Redesigning a helical minibinder against the tRNA-modifying enzyme TilS

The target is tRNA lysidine(34) synthetase, TilS, from Oceanobacillus massiliensis, an enzyme that attaches lysine to a cytidine in the anticodon of a tRNA. The sequence used here may be a single domain of it.

Target sequence: MTIPGKVALPDGSTITANFAEHNTEADDFSHSIPAEQVTLPLHIRTRRPGDRMSWKGLNGSKKLKDIFIDAKIPLSERETWPLVTDAQEEILWLVGLKKGQANTQQKQGPAIRLYFEKGNI

The site combines strand residues F19, A20, E21, P110 and I112 with loop residues T2, I3, P4, A35, E36, V38, T39, L40, P41, A87, Q88 and G109. Most of it is greasy, with exposed loop backbone and two acidic residues, E21 and E36, among the exceptions.

The binder is a 91-residue minibinder that meets this surface with its second and third helices.

Starting binder: MDAAFERELAQIDDPVVRRALEDFRTQVEAFREEAAELRRDGGSEERLRIAERFMDFQVERAVELYRSRASKDPEETERFRRFLRELLEEQ

Predicted complex (target, then binder):
Amino acid sequence: MTIPGKVALPDGSTITANFAEHNTEADDFSHSIPAEQVTLPLHIRTRRPGDRMSWKGLNGSKKLKDIFIDAKIPLSERETWPLVTDAQEEILWLVGLKKGQANTQQKQGPAIRLYFEKGNI
Amino acid sequence: MDAAFERELAQIDDPVVRRALEDFRTQVEAFREEAAELRRDGGSEERLRIAERFMDFQVERAVELYRSRASKDPEETERFRRFLRELLEEQ
Repeated sequence: MTIPGKVALPDGSTITANFAEHNTEADDFSHSIPAEQVTLPLHIRTRRPGDRMSWKGLNGSKKLKDIFIDAKIPLSERETWPLVTDAQEEILWLVGLKKGQANTQQKQGPAIRLYFEKGNI
Repeated sequence: MDAAFERELAQIDDPVVRRALEDFRTQVEAFREEAAELRRDGGSEERLRIAERFMDFQVERAVELYRSRASKDPEETERFRRFLRELLEEQ
């Protein structure tokens, strides 16, 4: 997807990508990633068999199945749960559940800001 | 510039690098449209500066991808960087 850009999901929810100054705000439905750490294009998709994810403080990687179990996400919701990858399929964000390994320590400079909005209307 | 782009794209076999180069061209077009709109409407100089720095990082990220997946030759990597910079500066 182009940045700035917006993608509509099948349920009417949206994921927006923009660039802005980096910040460290804690929010489950937004994610700010320093631009120097992201290789475009971004891909928005659902899980594939064998998907794994890493994050700061984890030694190695964890299966998406286990992340869903730990978060008590019902099986019926897992197949449609959105995630965002970089150009090499590294998972940057399991939307609303887990932010990837990118170094989000405060830095000046541009970042990619991802935002999820639930589609209720 | 379309012919030069297609020649560069044709020399890249790696599908990840090919998709990234195609995306980069689309991203440059979006950047130009936003920059023109900001200048016409008297938009934020800060927004334009952020957009320019964002594109600078995208050049370097694409070069790193090229280096890791497409070519071990530093001279080819530098030629690729110059090509991306020329795309970005094209009017």

In the starting model, binder F54 reached into a pocket lined by the target's I3, F19, A35, L40 and I112, while F57, Q58, R61 and L65 continued along the loops. The structures here are models, and every effect on binding was computed, not measured at the bench. Each variant was built on the incumbent, the best design up to that point.

1. The first variant combined I50K+A51D+Q58F+R61I, all on helix 3. In the incumbent, I50 touched the target's F19, A20 and E21, and A51 touched F19. Q58 lay against L40, while R61 packed on E36 and V38 and hydrogen-bonded to T39. For this variant, predicted affinity was greatly decreased relative to the incumbent, which stayed in place. The model gave no trustworthy placement, so there were no new contacts to read. One plausible factor is that K50 and D51 put charge where small or greasy side chains had met F19, but the four mutations can't be separated.

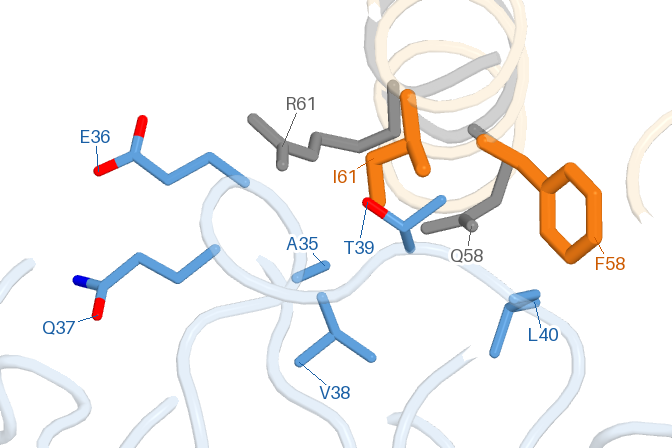
Close-up of R61I and Q58F laid onto the earlier design's pose, with the old side chains in gray, the new ones in orange and target residues A35, E36, Q37, V38, T39 and L40 in blue. These views use one predicted model apiece and draw its polar contacts as dashes; some don't hold up in repeat predictions, and the text doesn't count them.

2. Next came A20K+Q27N+E46D+R69F. On helix 2, A20 only grazed the target's L40 and P41, while Q27 packed on I3 and hydrogen-bonded to its backbone. On helix 3, E46 sat near E21, a like charge, and R69 lightly brushed Q88. Predicted binding was examined for this variant too, and the result was a large loss relative to the incumbent, which was kept. Again the model could not settle on a pose. Asparagine is shorter than glutamine, so N27 may have struggled to reach I3, though any of the other three mutations could have contributed.

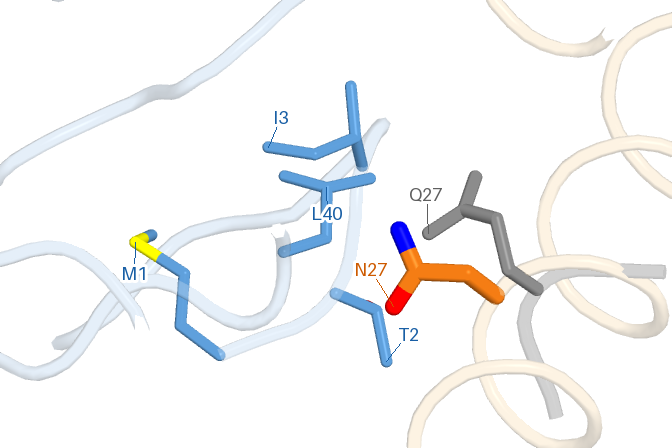
Close-up of Q27N with target residues M1, T2, I3 and L40.

3. This variant carried R19K+R53M+F57R+Q58H. R19 had little more than a glancing contact with the target's P41. R53 formed a salt bridge with E21 and packed on P110, F57 covered A35, E36 and P110, and Q58 lay on L40. Basically, the set pushed predicted binding steeply downward, and the incumbent stood. No reliable pose emerged. M53 cannot pair with the charge on E21, and R57 replaces an aromatic surface with a charged chain. Either change might have hurt, but the group result doesn't say which did.

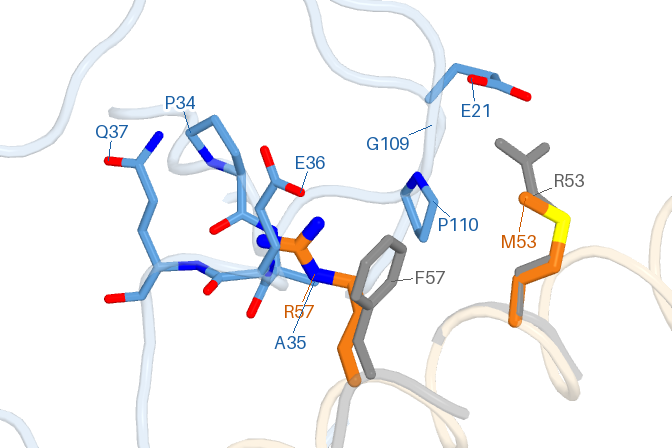
Close-up of F57R and R53M laid onto the earlier design's pose, with target residues E21, P34, A35, E36, Q37, G109 and P110.

4. A single mutation followed, E46R on helix 3. E46 sat close to the target's E21, so two negative charges faced each other. The interaction made by the E46R variant was predicted to lose a great deal of strength against the incumbent, which went forward unchanged. The model found no dependable arrangement. On charge alone, arginine near E21 should have been an improvement, so the contacts don't explain this result.

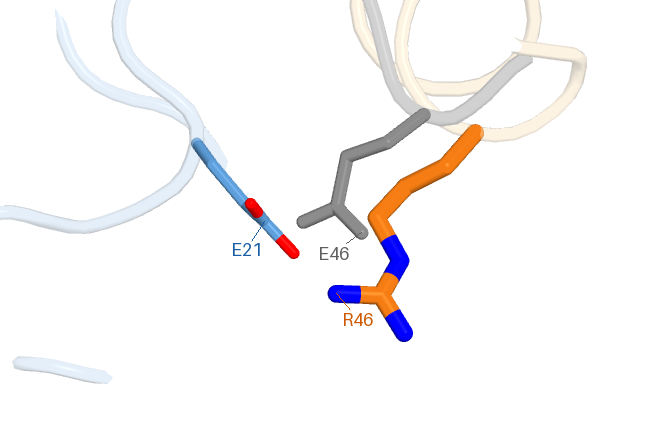
Close-up of E46R with target residue E21.

5. Here the mutations were E46A+R47N+R49K+F54V, all on helix 3. E46 was the residue near the target's E21. R47 hydrogen-bonded to N18 and to the backbone of F19, which it also packed against. R49 had no steady contact, and F54 filled the pocket formed by I3, F19, A35, L40 and I112. With these changes made, binding to the target was predicted to be much poorer, and the incumbent remained. There was no confident placement to inspect. V54 is much smaller than phenylalanine and would probably fill that pocket less well, but it was one change among four.

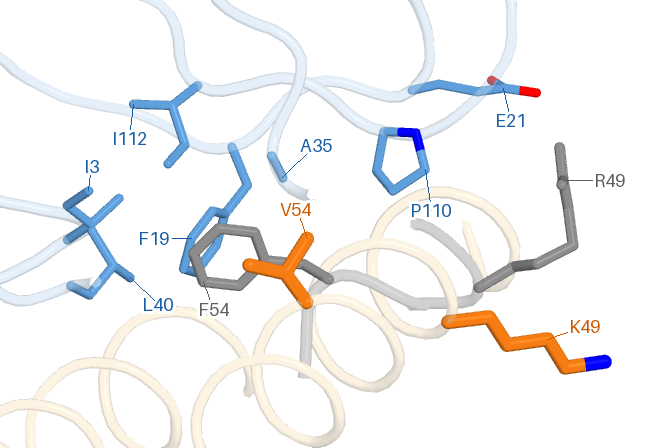
Close-up of F54V and R49K with target residues I3, F19, E21, A35, L40, P110 and I112.

6. The next variant was D23A+I50T+F54V+D56G. D23, on helix 2, packed on the target's P41. I50 touched F19, A20 and E21, F54 occupied its pocket, and D56 had no steady contact. Predicted affinity was decreased relative to the incumbent, which was retained. This time there was a pose. A23 still met P41, T50 kept F19 and A20 but not E21, and V54 touched F19, A35 and P110, giving up I3, L40 and I112. R47 lost its contacts with N18 and F19, while Q58 gained hydrogen bonds to the backbone of V38 and L40. The smaller side chain at 54 is a likely contributor, though not an isolated one.

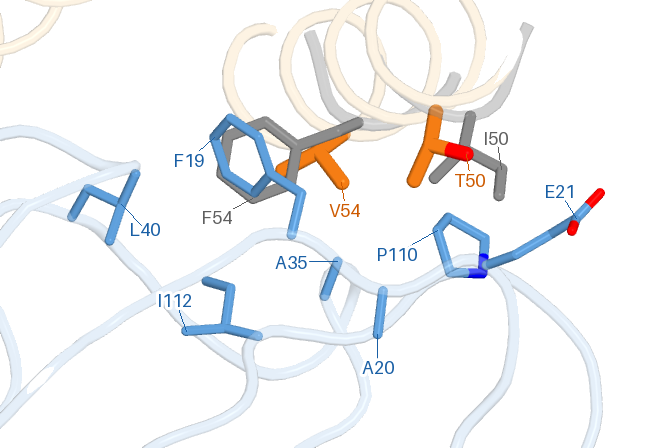
Close-up of F54V and I50T with target residues F19, A20, E21, A35, L40, P110 and I112.

7. E34Y changed one residue on helix 2. E34 had only slight contact with the target's P4 and F19. Binding was what the model examined for this variant, and the predicted result was a gain over the incumbent, so Y34 was carried forward. It packed firmly on P4 and F19. Nearby, Q27 picked up T2 and L40, and A30 picked up T2, while R47 let go of N18 and F19. The likely reason is that an aromatic ring suits a proline and a phenylalanine better than a charged carboxylate does.

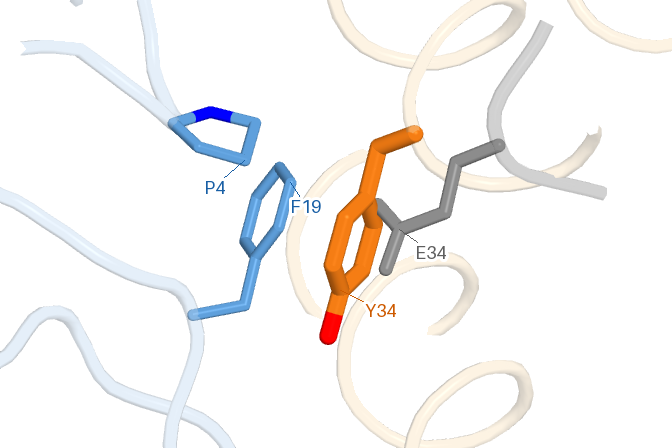
Close-up of E34Y with target residues P4 and F19.

8. Q27M tested helix 2 again. In the new incumbent, Q27 packed on the target's T2, I3 and L40 and hydrogen-bonded to the backbone of I3. Basically, Q27M pushed predicted binding far downward, and the incumbent held. The model no longer produced a convincing pose. Methionine is similar in length but cannot make that side-chain hydrogen bond, which probably matters here.

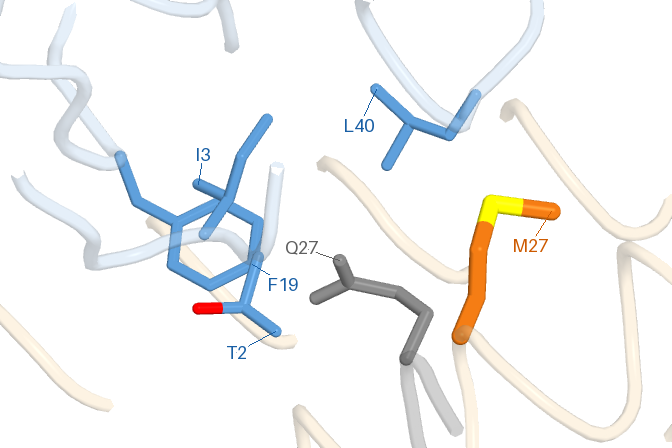
Close-up of Q27M with target residues T2, I3, F19 and L40.

9. R53P replaced the helix 3 arginine that paired with the target's E21 and packed on P110. The interaction made by this variant was predicted to lose much of its strength against the incumbent, which stayed. P53 still touched P110, but the salt bridge was gone. Q27 lost T2, F31 lost F19, and F54 exchanged P110 for I3. Losing the charge pair is a reasonable explanation, and proline is also known to disrupt helices.

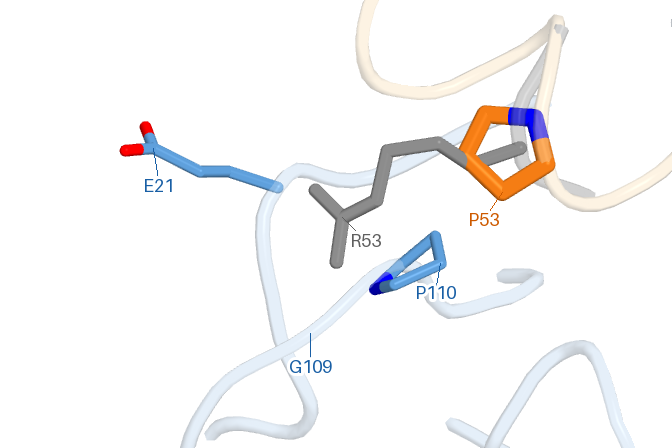
Close-up of R53P with target residues E21, G109 and P110.

10. M55R altered a helix 3 residue that packed on the target's F19. If the change was made, binding was predicted to be comparable, and the incumbent was kept. R55 had no steady contact. Elsewhere, R61 gained a hydrogen bond to T39 and L65 gained T39 and Q88, while Q27 lost T2. Those gains may have offset the lost F19 contact.

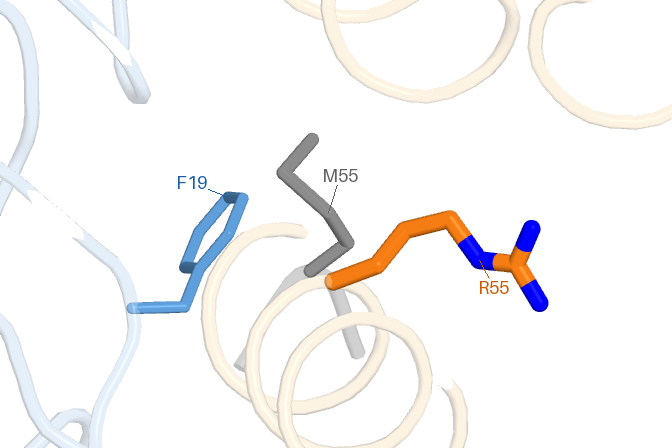
Close-up of M55R with target residue F19.

11. F57Y was a small change on helix 3, where F57 lay against the target's A35, E36 and P110. Predicted affinity was matched to the incumbent, and F57 stayed. Y57 touched the same three residues. Both side chains are aromatic and close in size, which fits the result.

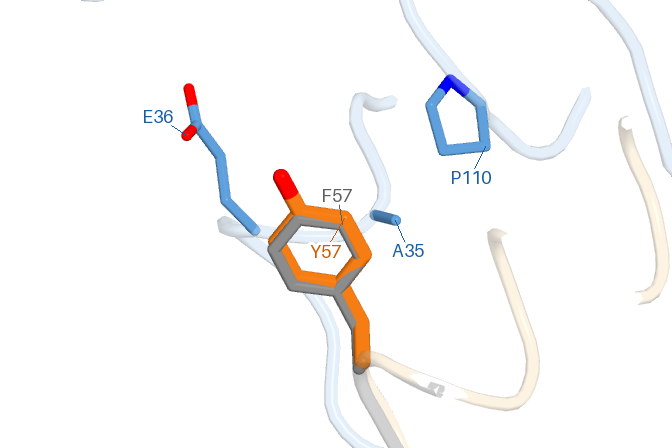
Close-up of F57Y with target residues A35, E36 and P110.

12. F54I went to the center of the interface. F54 now touched the target's F19, A35, V38, L40, P110, A111 and I112. Binding was modelled for the F54I variant, and the result was parity with the incumbent, which was not replaced. I54 kept only F19, A35 and P110, and R61 moved from E36 to Q37. Isoleucine is still a sizeable greasy side chain, which may be why the shorter contact list cost so little.

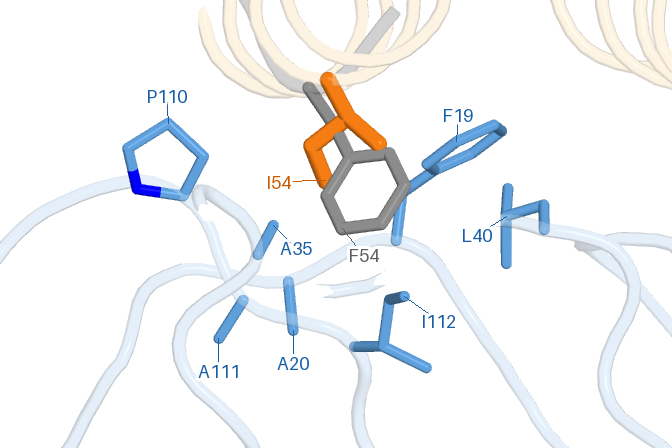
Close-up of F54I with target residues F19, A20, A35, L40, P110, A111 and I112.

13. I50V trimmed a helix 3 side chain that packed on the target's A20, E21 and P110. Basically, I50V pushed predicted binding nowhere, and I50 was retained. V50 held A20 and P110 and dropped E21. The two side chains are both greasy and differ little in size, so a small effect is unsurprising.

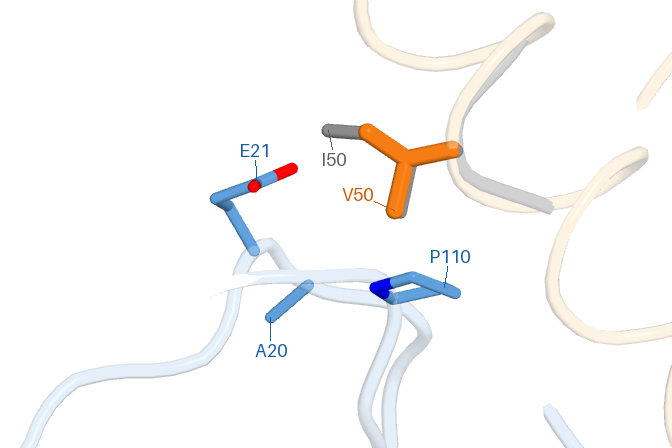
Close-up of I50V with target residues A20, E21 and P110.

14. M55I returned to the residue that packed on the target's F19. The interaction made by this variant was predicted to lose a large share of its strength against the incumbent, which continued. I55 had no steady contact, and F31 lost F19 as well. Since R55 also gave up F19 at no predicted cost, that loss alone can't account for the drop, and the contacts leave it unexplained.

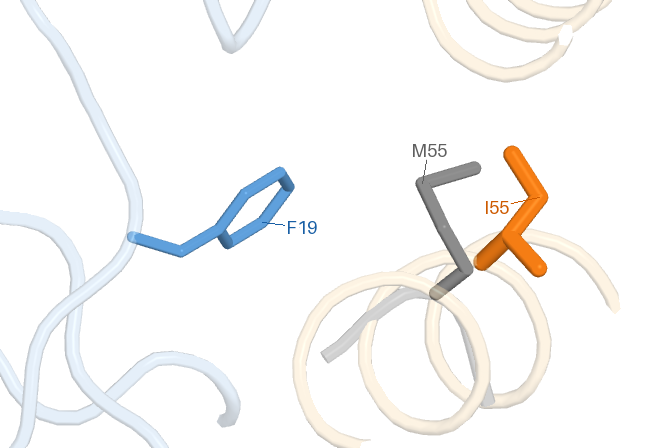
Close-up of M55I with target residue F19.

15. Four mutations were made together, D23A+F31Y+E46R+I50T. D23 packed on the target's P41, F31 on F19, and I50 on A20, E21 and P110, while E46 sat near the like-charged E21. With all four made, binding was predicted to be better, and all four were carried forward. A23 touched L40 and P41, and T50 kept E21 and P110. Y31 had no steady contact, and R46 only skimmed E21. R61 gained a hydrogen bond to T39 and L65 gained Q88, while Q27 lost T2 and F54 lost P110 and A111. Swapping like charges for opposite ones near E21 may have helped, but E46R alone had done badly in the starting design, so the gain belongs to the set.

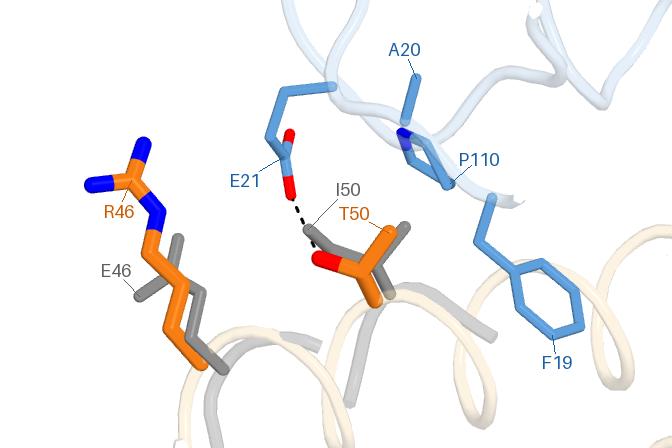
Close-up of I50T and E46R with target residues F19, A20, E21 and P110.

16. Y34K+T50A+F57M+L65V touched both helices. Y34 packed on the target's P4 and F19, T50 on E21 and P110, F57 on A35, E36 and P110, and L65 on Q88. Predicted affinity was greatly decreased relative to the incumbent, which remained. K34 still reached P4 and F19, but A50 touched only A20, M57 lost P110, and V65 lost Q88. A23 also came away from L40 and P41, though R61 gained a hydrogen bond to the backbone of V38. Smaller or less aromatic side chains probably covered the surface less well, with no way to divide the blame.

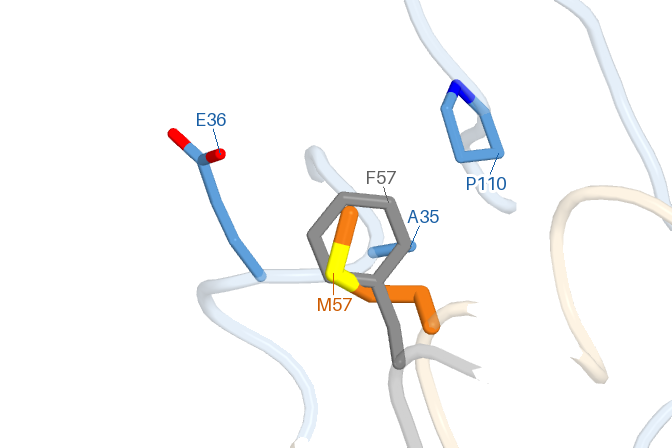
Close-up of F57M with target residues A35, E36 and P110.

17. F54V tested the central pocket by itself, where F54 packed on the target's I3, F19, A35, V38 and I112. Binding was computed for this variant, and the result was a loss relative to the incumbent, which was kept. V54 held F19 and A35, gained P110, and lost I3, V38 and I112. Q27 regained T2 and Q58 gained a hydrogen bond to the backbone of L40, but A23 lost L40 and L65 lost Q88. Valine is probably too small to fill this pocket.

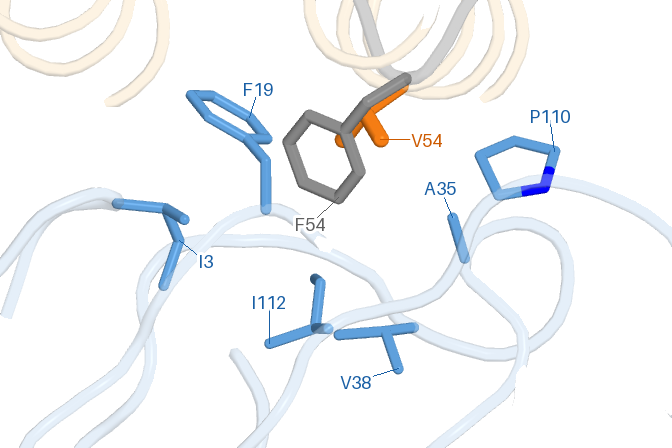
Close-up of F54V with target residues I3, F19, A35, V38, P110 and I112.

The best design overall was the variant from trial 15, which carries D23A, F31Y, E34Y, E46R and I50T relative to the start and was predicted to bind better than it.

Final binder: MDAAFERELAQIDDPVVRRALEAFRTQVEAYREYAAELRRDGGSERRLRTAERFMDFQVERAVELYRSRASKDPEETERFRRFLRELLEEQ

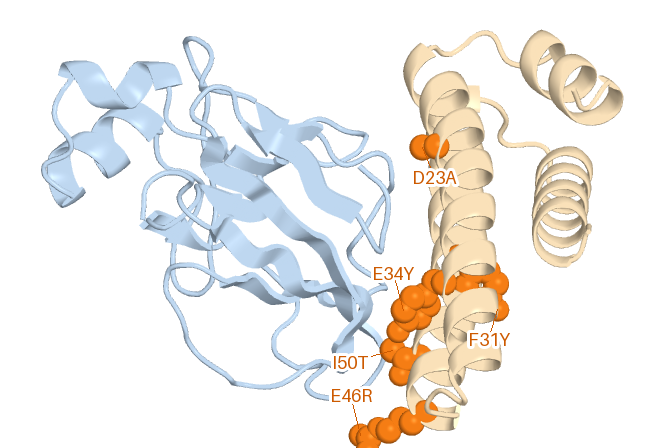
The whole final complex, with the target in pale blue, the binder in pale orange and the side chains that differ from the start as orange spheres.

What does this target want from a binder? The predictions favor a large greasy side chain at binder position 54, facing the target's F19 and A35. Phenylalanine and isoleucine scored alike, while valine lost ground. At 57 they favor an aromatic, either phenylalanine or tyrosine, against A35, E36 and P110. At 34, tyrosine against P4 and F19 gave the clearest single gain.

Polar contacts matter too. Glutamine at 27 appears to need its hydrogen bond to the backbone of I3, since methionine there was strongly disfavored. Q58, R61 and L65 extend the contact along the loops from A35 to L40 and on to Q88, but they were changed only in groups, so their individual worth is unproven.

Some positions are less settled. Position 50 accepted isoleucine or valine equally, and threonine was part of the best set. Arginine at 46 failed alone in the starting design yet belonged to that same set, so its value may depend on its surroundings. Position 55 tolerated methionine or arginine but not isoleucine, for reasons the contacts don't show. The predictions advise against proline at 53, valine at 54 and methionine at 27. More tentatively, because the evidence comes from grouped mutations, they also advise against putting charge at 50, 51 or 57, where the binder meets the greasy part of the site.